# Reading an antibody interface on a NIPSNAP protein

A glutamate sits near the end of a helix in this NIPSNAP domain-containing protein from Sphingomonadales, just before a loop and strand that carry two arginines. An antibody Fv approaching here meets both signs of charge and exposed backbone within a few residues.

Target sequence: MIFLKAEIAINPGHLEAMLELLETRIFPIMETKGRWRLVGCFVQRTGRLNTIVDLWEMDDYADFAATYAAFREQPDYPEIRVLLDTYVETETLTFMEARGGLIARRENDLWT

Starting Fv: VH: QVQLVQSGAEVKKPGASVKVSCKGSGYDFTDYYMHWVRQAPGQRLEWIGEINPRFGRTKYNQKFKGRVTLTVDISASTAYMELSSLRSEDTAVYYCARDLFINPNGALDIWGQGTLVTVSS VL: DVVMTQSPLSLPVTPGEPASISCRSSQSLSFGSSFTYLNWYLQKPGQSPQLLIYGASKRFSGVPDRFSGSGSGTDFTLKISRVEAEDVGVYYCMQHRNRSATFGQGTKVEIK

Predicted complex (target, then binder):
């Protein structure tokens, strides 16, 4: 079980547009074809402002490659690419491995 | 062959609930959003909501929020729509339909045959 | 909610002649410069709806090329270059912006 943290610094004036793009066009692809489970989508309130942090759970690194292949094959990928190039200043992807027995798991969106 | 097969017609009294099933076959059920749409006699199509079949994330037409629940049973490749507190104006044919794209955009390429739900006193 | 308005609501046609159906939305259905949340369906008598056009102008697989969609923003048109007897039924436009969908009233196309 692998986790991906995506830290996405957003160009000025585009934060809300990027959040809309994520919710309506990007996250559904990741959760359907990619088999990625969205753990959370956060906006940083301190540190580097105007920055989105997404945390994803996946089975292994093969899910990453398969997800991007599926995403690039969507009919609207060229349009999404143009918007991402406009909205995103930088993106840092950090893969992390779970420590067994240390993972908090929510039941009905509550910590267990 | 890709198809969606729905449960049979239902007759209900006002205040009851109904649960319509939709079984998908011929495709990977968890790769496509499922939508629900209804049509009252002589009326336009009306969207009810959508569900991500892998993780069960839903979005509802606000008109039905609080009365509708969409669920899936992945092992049975079956989606369900439950509508509660039925009124006579809920009499309609209820359809399930698969979104063509995995980022759902309402391009519904495969439709079930429809399920007539009649609500009468 | 986004209101979808079709015209005409009834369209009697002679076989072999063109037909045109208008659809207007209360809000822009564009997302970015090239993506549009507008779809067209045909419901033949006694049948479930079938997809004709997605993304305002993209013909679904197996749909005859006599069907074409055009438009952007708030104004959209479905054209049938030469109506055939099998084209009778009710035509619906549908928007899916912000993962919330509404249909137009329908346009009943009849041969007479």
């Amino acid at each position: 079980m692998i986790f991906l943290k995506a830290e996405i610094a957003i160009n000025p004036g585009h934060l809300e547009a990027m959040l809309e793009l994520l919710e309506t066009r990007i996250f559904p692809i990741m959760e359907t074809k990619g088999r990625w489970r969205l753990v959370g989508c956060f906006v940083q309130r301190t540190g580097r402002l105007n920055t989105i942090v997404d945390l994803w759970e996946m089975d292994d690194y093969a899910d990453f490659a398969a997800t991007y292949a599926a995403f690039r094959e969507q009919p609207d990928y060229p349009e999404i690419r143009v918007l991402l190039d406009t909205y995103v200043e930088t993106e840092t992807l950090t893969f992390m491995e779970a420590r067994g027995g240390l993972i908090a798991r929510r039941e009905n969106d509550l910590w267990t | 062959q890709v198809q969606l097969v729905q449960s049979g017609a239902e007759v209900k009294k006002p205040g009851a609930s109904v649960k319509v099933s939709c079984k998908g076959s011929g495709y990977d059920f968890t790769d496509y959003y499922m939508h629900w749409v209804r049509q009252a006699p002589g009326q336009r199509l009306e969207w009810i909501g959508e569900i991500n079949p892998r993780f069960g994330r839903t979005k509802y037409n606000q008109k039905f929020k609080g009365r509708v629940t969409l669920t899936v049973d992945i092992s049975a490749s079956t989606a369900y729509m439950e509508l509660s507190s039925l009124r006579s104006e809920d009499t309609a044919v209820y359809y399930c339909a698969r979104d063509l794209f995995i980022n759902p955009n309402g391009a519904l390429d495969i439709w079930g045959q429809g399920t007539l739900v009649t609500v009468s006193s | 909610d986004v209101v979808m308005t079709q015209s005409p609501l009834s369209l009697p046609v002679t076989p072999g002649e063109p037909a045109s159906i208008s659809c207007r939305s209360s809000q822009s259905l564009s997302f970015g410069s090239s993506f549009t949340y507008l779809n067209w369906y045909l419901q033949k008598p006694g049948q479930s709806p079938q997809l004709l056009i997605y993304g305002a102008s993209k013909r679904f697989s197996g749909v005859p090329d006599r069907f074409s969609g055009s438009g952007s923003g708030t104004d959209f048109t479905l054209k049938i270059s030469r109506v055939e007897a099998e084209d009778v039924g009710v035509y619906y436009c549908m928007q899916h912006r912000n993962r919330s969908a509404t249909f137009g009233q329908g346009t009943k196309v009849e041969i007479k």

Every structure and outcome here reflects a computational prediction of the interface, and none comes from an experiment. Antibody residues carry H: or L: for the heavy or light chain, target residues have no prefix, and numbering runs sequentially along each chain. Each trial modifies the reference, meaning the best design so far, and is compared with it.

## CDR-H3, CDR-L1 and CDR-H1 against the helices

Trial 1 combines H:I102K with L:Y37R and is predicted to impair binding. In the starting design, H:I102 rests against I29, T32 and K33, while L:Y37 lies against R25. Both changes put positive charge near a basic target residue, so repulsion is plausible, but the variant has no reliable placement to inspect.

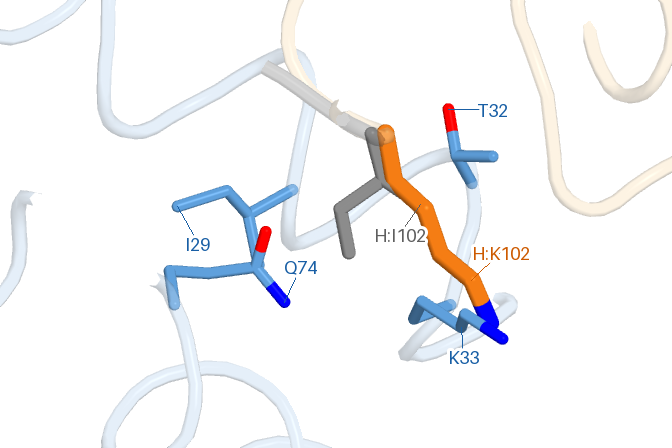
H:I102K is overlaid on the reference pose near I29, T32 and K33, with the old side chain gray, the new one orange and target residues blue. The close-ups each come from a single predicted structure, whose polar contacts are dashed; some don't hold up in repeat predictions, and the text doesn't count them.

In trial 2, L:G32N is predicted to improve binding. The CDR-L1 glycine only grazes L83, whereas asparagine packs against it, suggesting that a side chain fills spare room beside this helix. Elsewhere, T32 loses its hydrogen bond with H:N52 and gains contact with H:Y33. This variant becomes the reference.

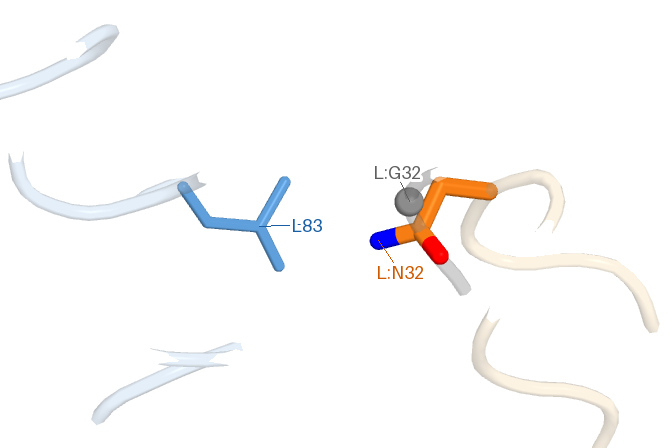
L:G32N is shown beside target L83.

Trial 3 pairs H:Y33V with H:I102Y, and binding is predicted to be severely impaired. The H:Y33 ring covers P28 and T32, which a short valine may not reach. H:I102 has no consistent contact in this reference, but tyrosine could crowd the neighboring helix. With no trustworthy pose, either explanation remains possible.

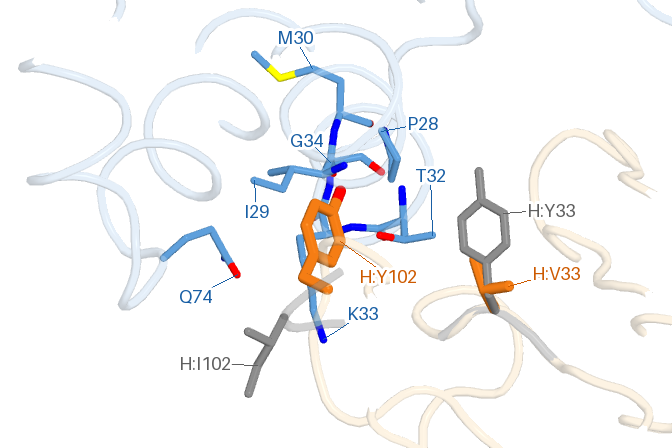
H:Y33V and H:I102Y are overlaid on the reference pose around P28, I29, T32 and K33.

## CDR-H2 at the loop and strand

Together, H:F55W and H:T58R in trial 4 are predicted to improve binding. H:F55 lies against E31, R35, W36 and R37. Tryptophan keeps most of that packing and adds hydrogen bonds to the backbone of E31 and W36; unlike phenylalanine, its ring carries an NH donor. H:R58 merely brushes T112, and L:F35 loses contact with R25. The contacts point toward tryptophan, although the trial does not separate the changes. Both enter the reference.

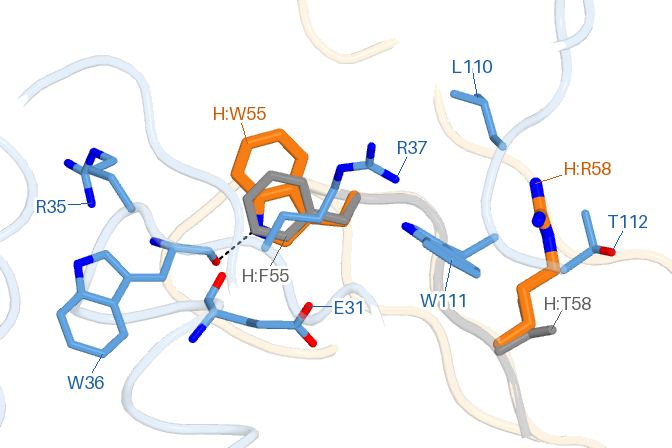
H:F55W and H:T58R appear with E31, R35, W36, R37 and T112.

Trial 5 introduces H:D31Y and H:R57M, which are predicted to impair binding greatly. H:D31 makes a backbone hydrogen bond with K33 and a salt bridge with R35. H:R57 pairs with E31 and hydrogen-bonds to the L38 backbone. Neutral replacements cannot keep either salt bridge, which may be why no dependable complex emerges.

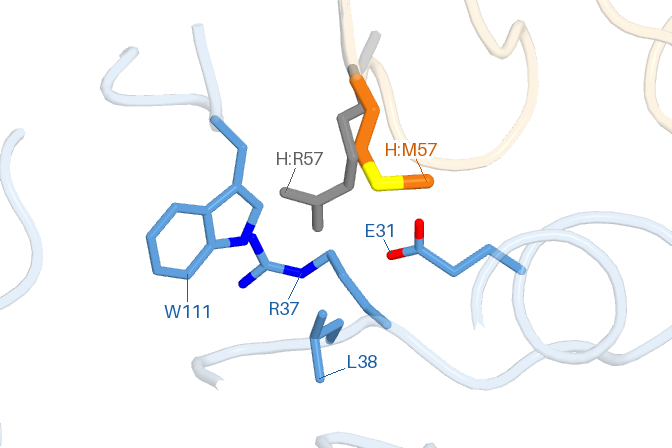
H:R57M is superimposed on the reference pose beside E31, R37 and L38.

For trial 6, H:W55N, H:R58Q and L:R97A are predicted to impair binding sharply. The variant, whose placement is uncertain, gives up the broad tryptophan ring and the salt bridge from L:R97 to E20. Weakening two separate parts of the interface probably matters more than disturbing the faint contact between H:R58 and T112.

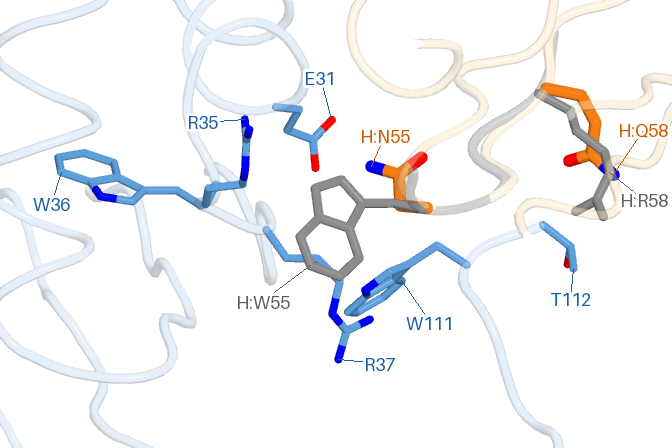
H:W55N and H:R58Q are laid over the reference pose near E31, W36, R37 and T112.

## Around R25 and across to CDR-H2

Trial 7 makes H:R58T, H:P104S and H:G106S, and is predicted to improve binding. In CDR-H3, H:P104 scarcely reaches R25, but serine packs against it and hydrogen-bonds to both R25 and D76. A small hydroxyl seems suited to this charged pair, though its contribution is not isolated. H:S106, like the glycine before it, has no persistent target contact, and the restored H:T58 only skims D109.

The surroundings adjust too. H:W55 gains packing with R35, H:F101 gains it with R25, and L:F31 trades L21 for Y87. L:N32 leaves L83, and H:D31 loses its bond to K33. All three changes are carried forward.

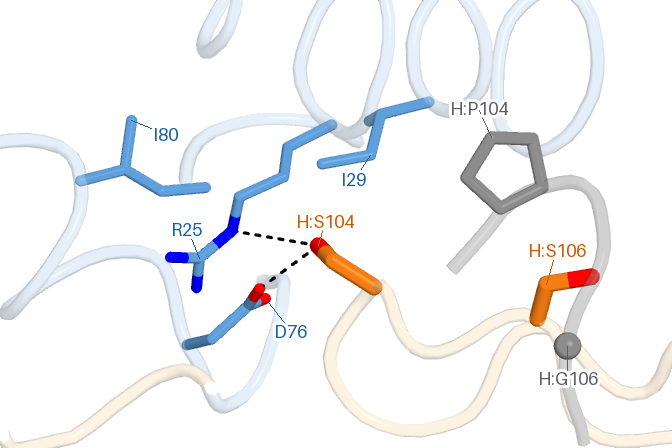
H:P104S and H:G106S are shown near R25, I29, D76 and I80, with the earlier binder laid onto the new pose.

With H:R57Y and L:F35M, trial 8 is predicted to impair binding severely. Tyrosine retains the L38 backbone bond, lies against E31 and R37, and hydrogen-bonds to R106, but it cannot form the E31 salt bridge. Methionine still contacts R25, as L:F35 does. The missing charge pair is a reasonable suspect, though losing the light-chain ring may also matter. New contacts do not necessarily repay the loss of an old one.

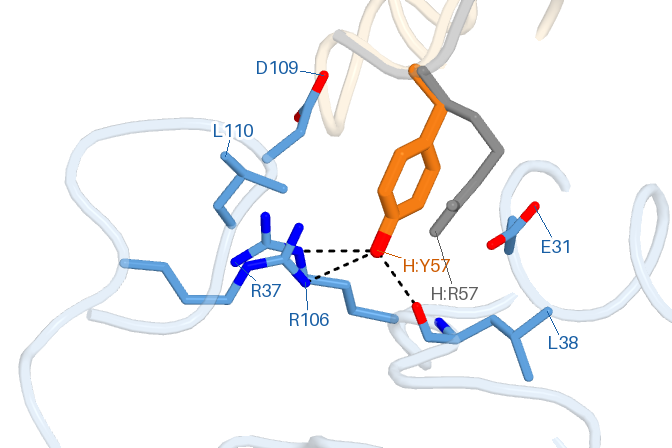
H:R57Y is drawn among E31, R37, L38 and R106.

Trial 9, H:N103D, is predicted to leave binding essentially unchanged. Both side chains only graze R25, P75 and D76, so the added charge may be too loosely engaged to count. The reference keeps asparagine.

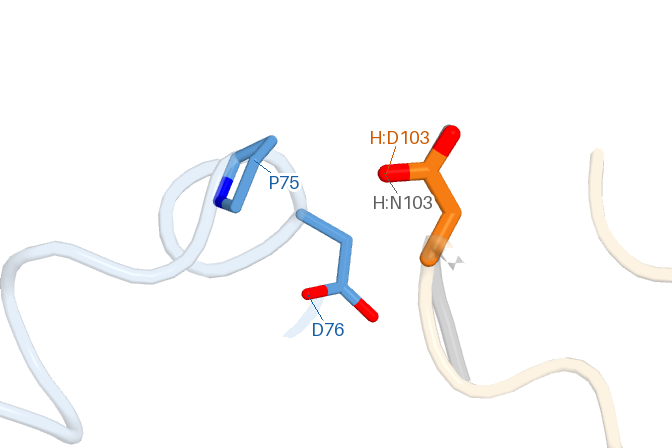
H:N103D appears next to P75 and D76.

In trial 10, H:T58R and L:Y37T are predicted to impair binding. L:Y37 now packs against and hydrogen-bonds to E20 and T24, whereas threonine hardly reaches T24. H:R58 settles against T112. Among other shifts, H:Y33 gains a bond to E31 but loses P28, and L:F31 loses Y87. Because H:R58 also appears in the improved variant of trial 4, the shortened light-chain residue is the likelier cause.

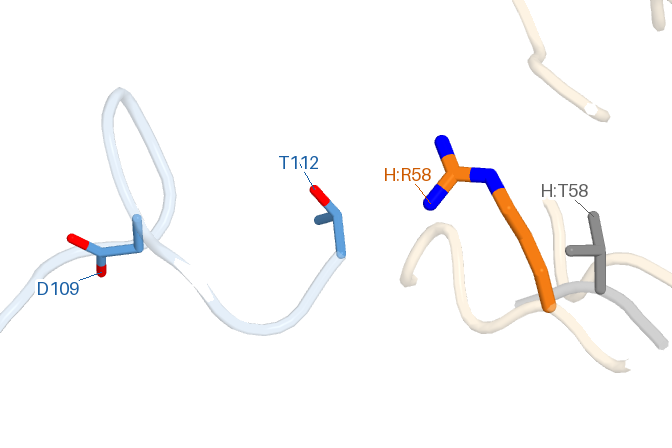
H:T58R is shown with D109 and T112.

## The E31 patch and the light-chain flank

Trial 11 brings together H:R54V, H:R57K and L:R97Y, a set predicted to impair binding greatly. H:R54 hydrogen-bonds to the backbone of E31, T32 and G34, which a valine side chain cannot do, and tyrosine cannot replace the L:R97 salt bridge to E20. Lysine preserves the charge of H:R57 but lacks the branched head that may help it engage E31 and L38 together. The resulting pose is too uncertain to apportion these effects.

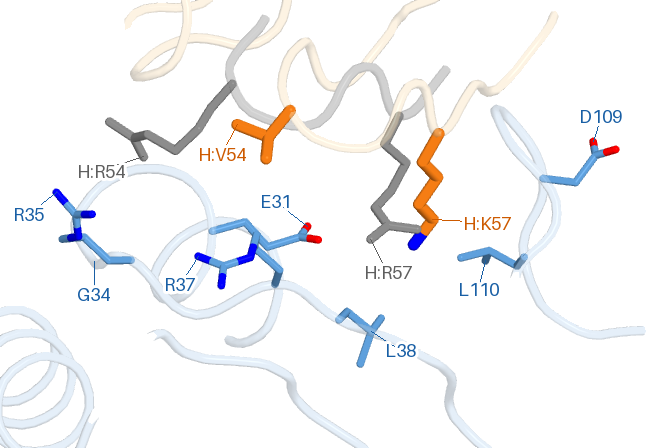
H:R54V and H:R57K are drawn near E31, G34, R35, R37 and L38.

On its own, H:W55K in trial 12 is predicted to impair binding. Lysine keeps contact with R37 and finds a salt bridge to E57, while H:Y33 and H:N52 gain bonds to E31. However, it loses the packing against E31, R35 and W36 and the W36 backbone bond, and brings positive charge close to R37 and R105. A broad, neutral ring appears to suit this patch better.

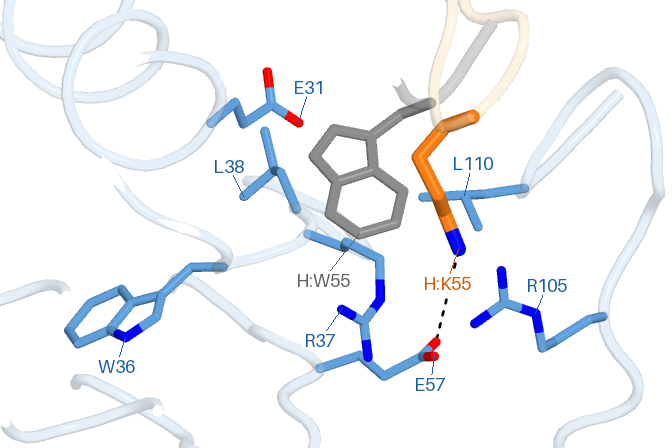
H:W55K sits among E31, W36, R37, E57 and R105.

Trial 13 applies H:W55E, L:S34Y and L:F35A, and binding is predicted to be heavily impaired. Glutamate might seem a match for the nearby arginines, but it sacrifices the tryptophan surface. Meanwhile, a bulky ring replaces the serine that bonds to E79, and alanine removes the ring resting on R25. No reliable pose shows which loss dominates.

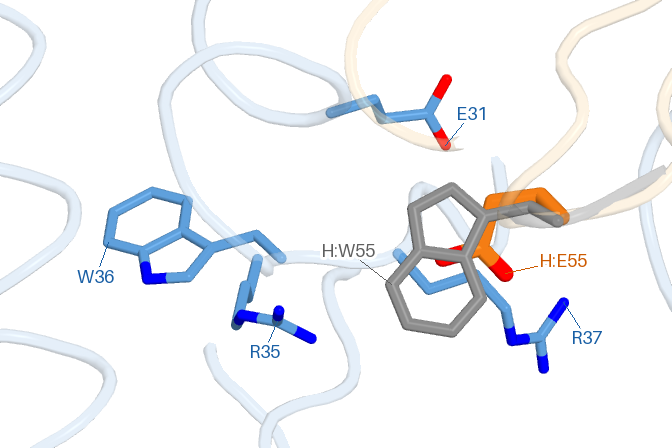
H:W55E is overlaid on the reference pose by E31, R35, W36 and R37.

H:D31S, in trial 14, is predicted to make little difference to binding. In this reference the CDR-H1 aspartate has no salt bridge and only brushes T32, as does serine, so its charge seems dispensable here. H:Y33 gains a bond to E31, but the change is not kept.

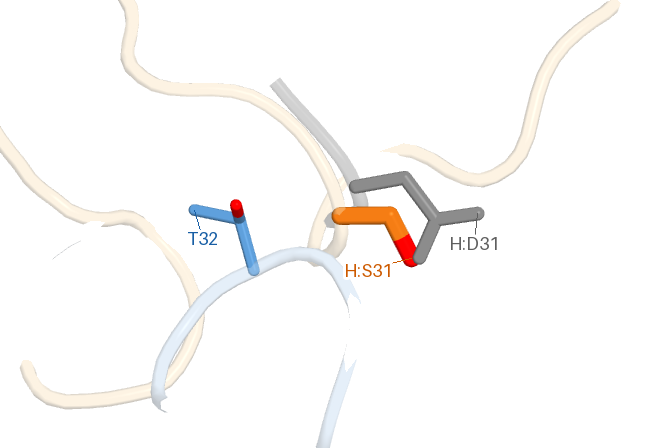
H:D31S is shown beside T32.

In trial 15, L:R99Y is predicted to impair binding drastically. The CDR-L3 arginine lies against E23 and forms a salt bridge with it. Tyrosine instead contacts R35 and hydrogen-bonds to D59 and D63, with the antibody in a different pose. This suggests that the E23 pairing helps set the antibody's orientation.

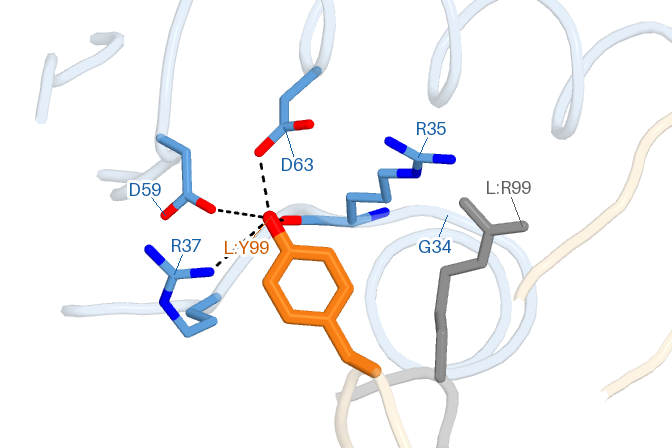
L:R99Y appears near R35, D59 and D63, with the earlier binder laid onto the new pose.

Trial 16 combines H:D31Q, H:W55Y and H:R57I and is predicted to impair binding severely. Tyrosine is aromatic but may not reproduce tryptophan's bond to W36, and isoleucine can make neither of arginine's polar contacts with E31 and L38. Since H:D31 tolerates serine, the CDR-H2 changes are the stronger suspects, although the variant cannot be placed with confidence.

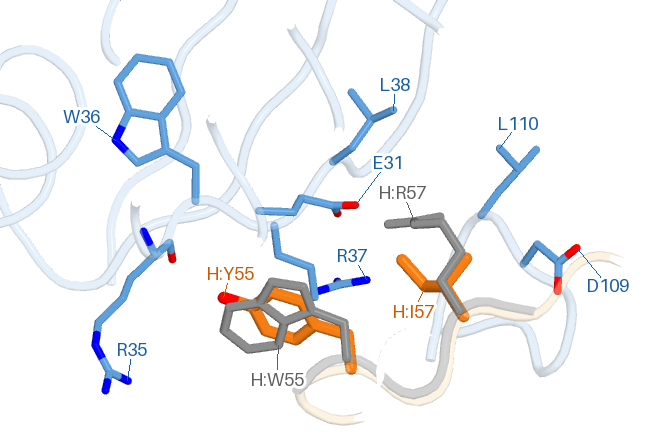
H:W55Y and H:R57I are superimposed on the reference pose around E31, W36, R37 and L38.

## The whole interface

The best design is the one from trial 7, carrying H:F55W, H:P104S, H:G106S and L:G32N. Its interface is modelled confidently, and it is predicted to bind far better than the start.

Its sequence: VH: QVQLVQSGAEVKKPGASVKVSCKGSGYDFTDYYMHWVRQAPGQRLEWIGEINPRWGRTKYNQKFKGRVTLTVDISASTAYMELSSLRSEDTAVYYCARDLFINSNSALDIWGQGTLVTVSS VL: DVVMTQSPLSLPVTPGEPASISCRSSQSLSFNSSFTYLNWYLQKPGQSPQLLIYGASKRFSGVPDRFSGSGSGTDFTLKISRVEAEDVGVYYCMQHRNRSATFGQGTKVEIK

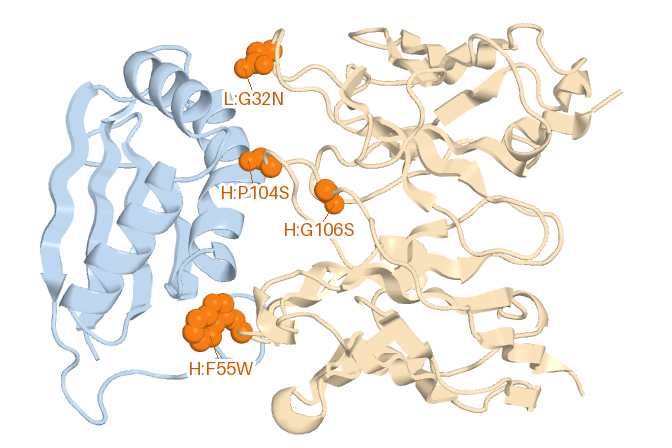
The whole complex shows the target in pale blue, the binder in pale orange and side chains that differ from the start as orange spheres.

At the target's loop and strand, the predictions favor a large ring with a hydrogen-bond donor at H:55, flanked by arginines at H:54 for the backbone and H:57 for E31. Along the helices, they favor aromatic residues at H:33, H:101, L:31, L:35 and L:37, with small polar residues at H:104 for R25 and D76, and at L:32 and L:34, which both bond to E79 in this design. Arginines at L:97 and L:99 complement E20 and E23.

Several of these preferences rest on grouped changes or on contacts alone; those at H:55, L:32 and L:99 have single-change support. H:31 and H:103 tolerate the modest substitutions tried alone. The predictions argue against removing the arginines that pair with target glutamates, shrinking well-packed rings, or adding positive charge beside the target's basic residues.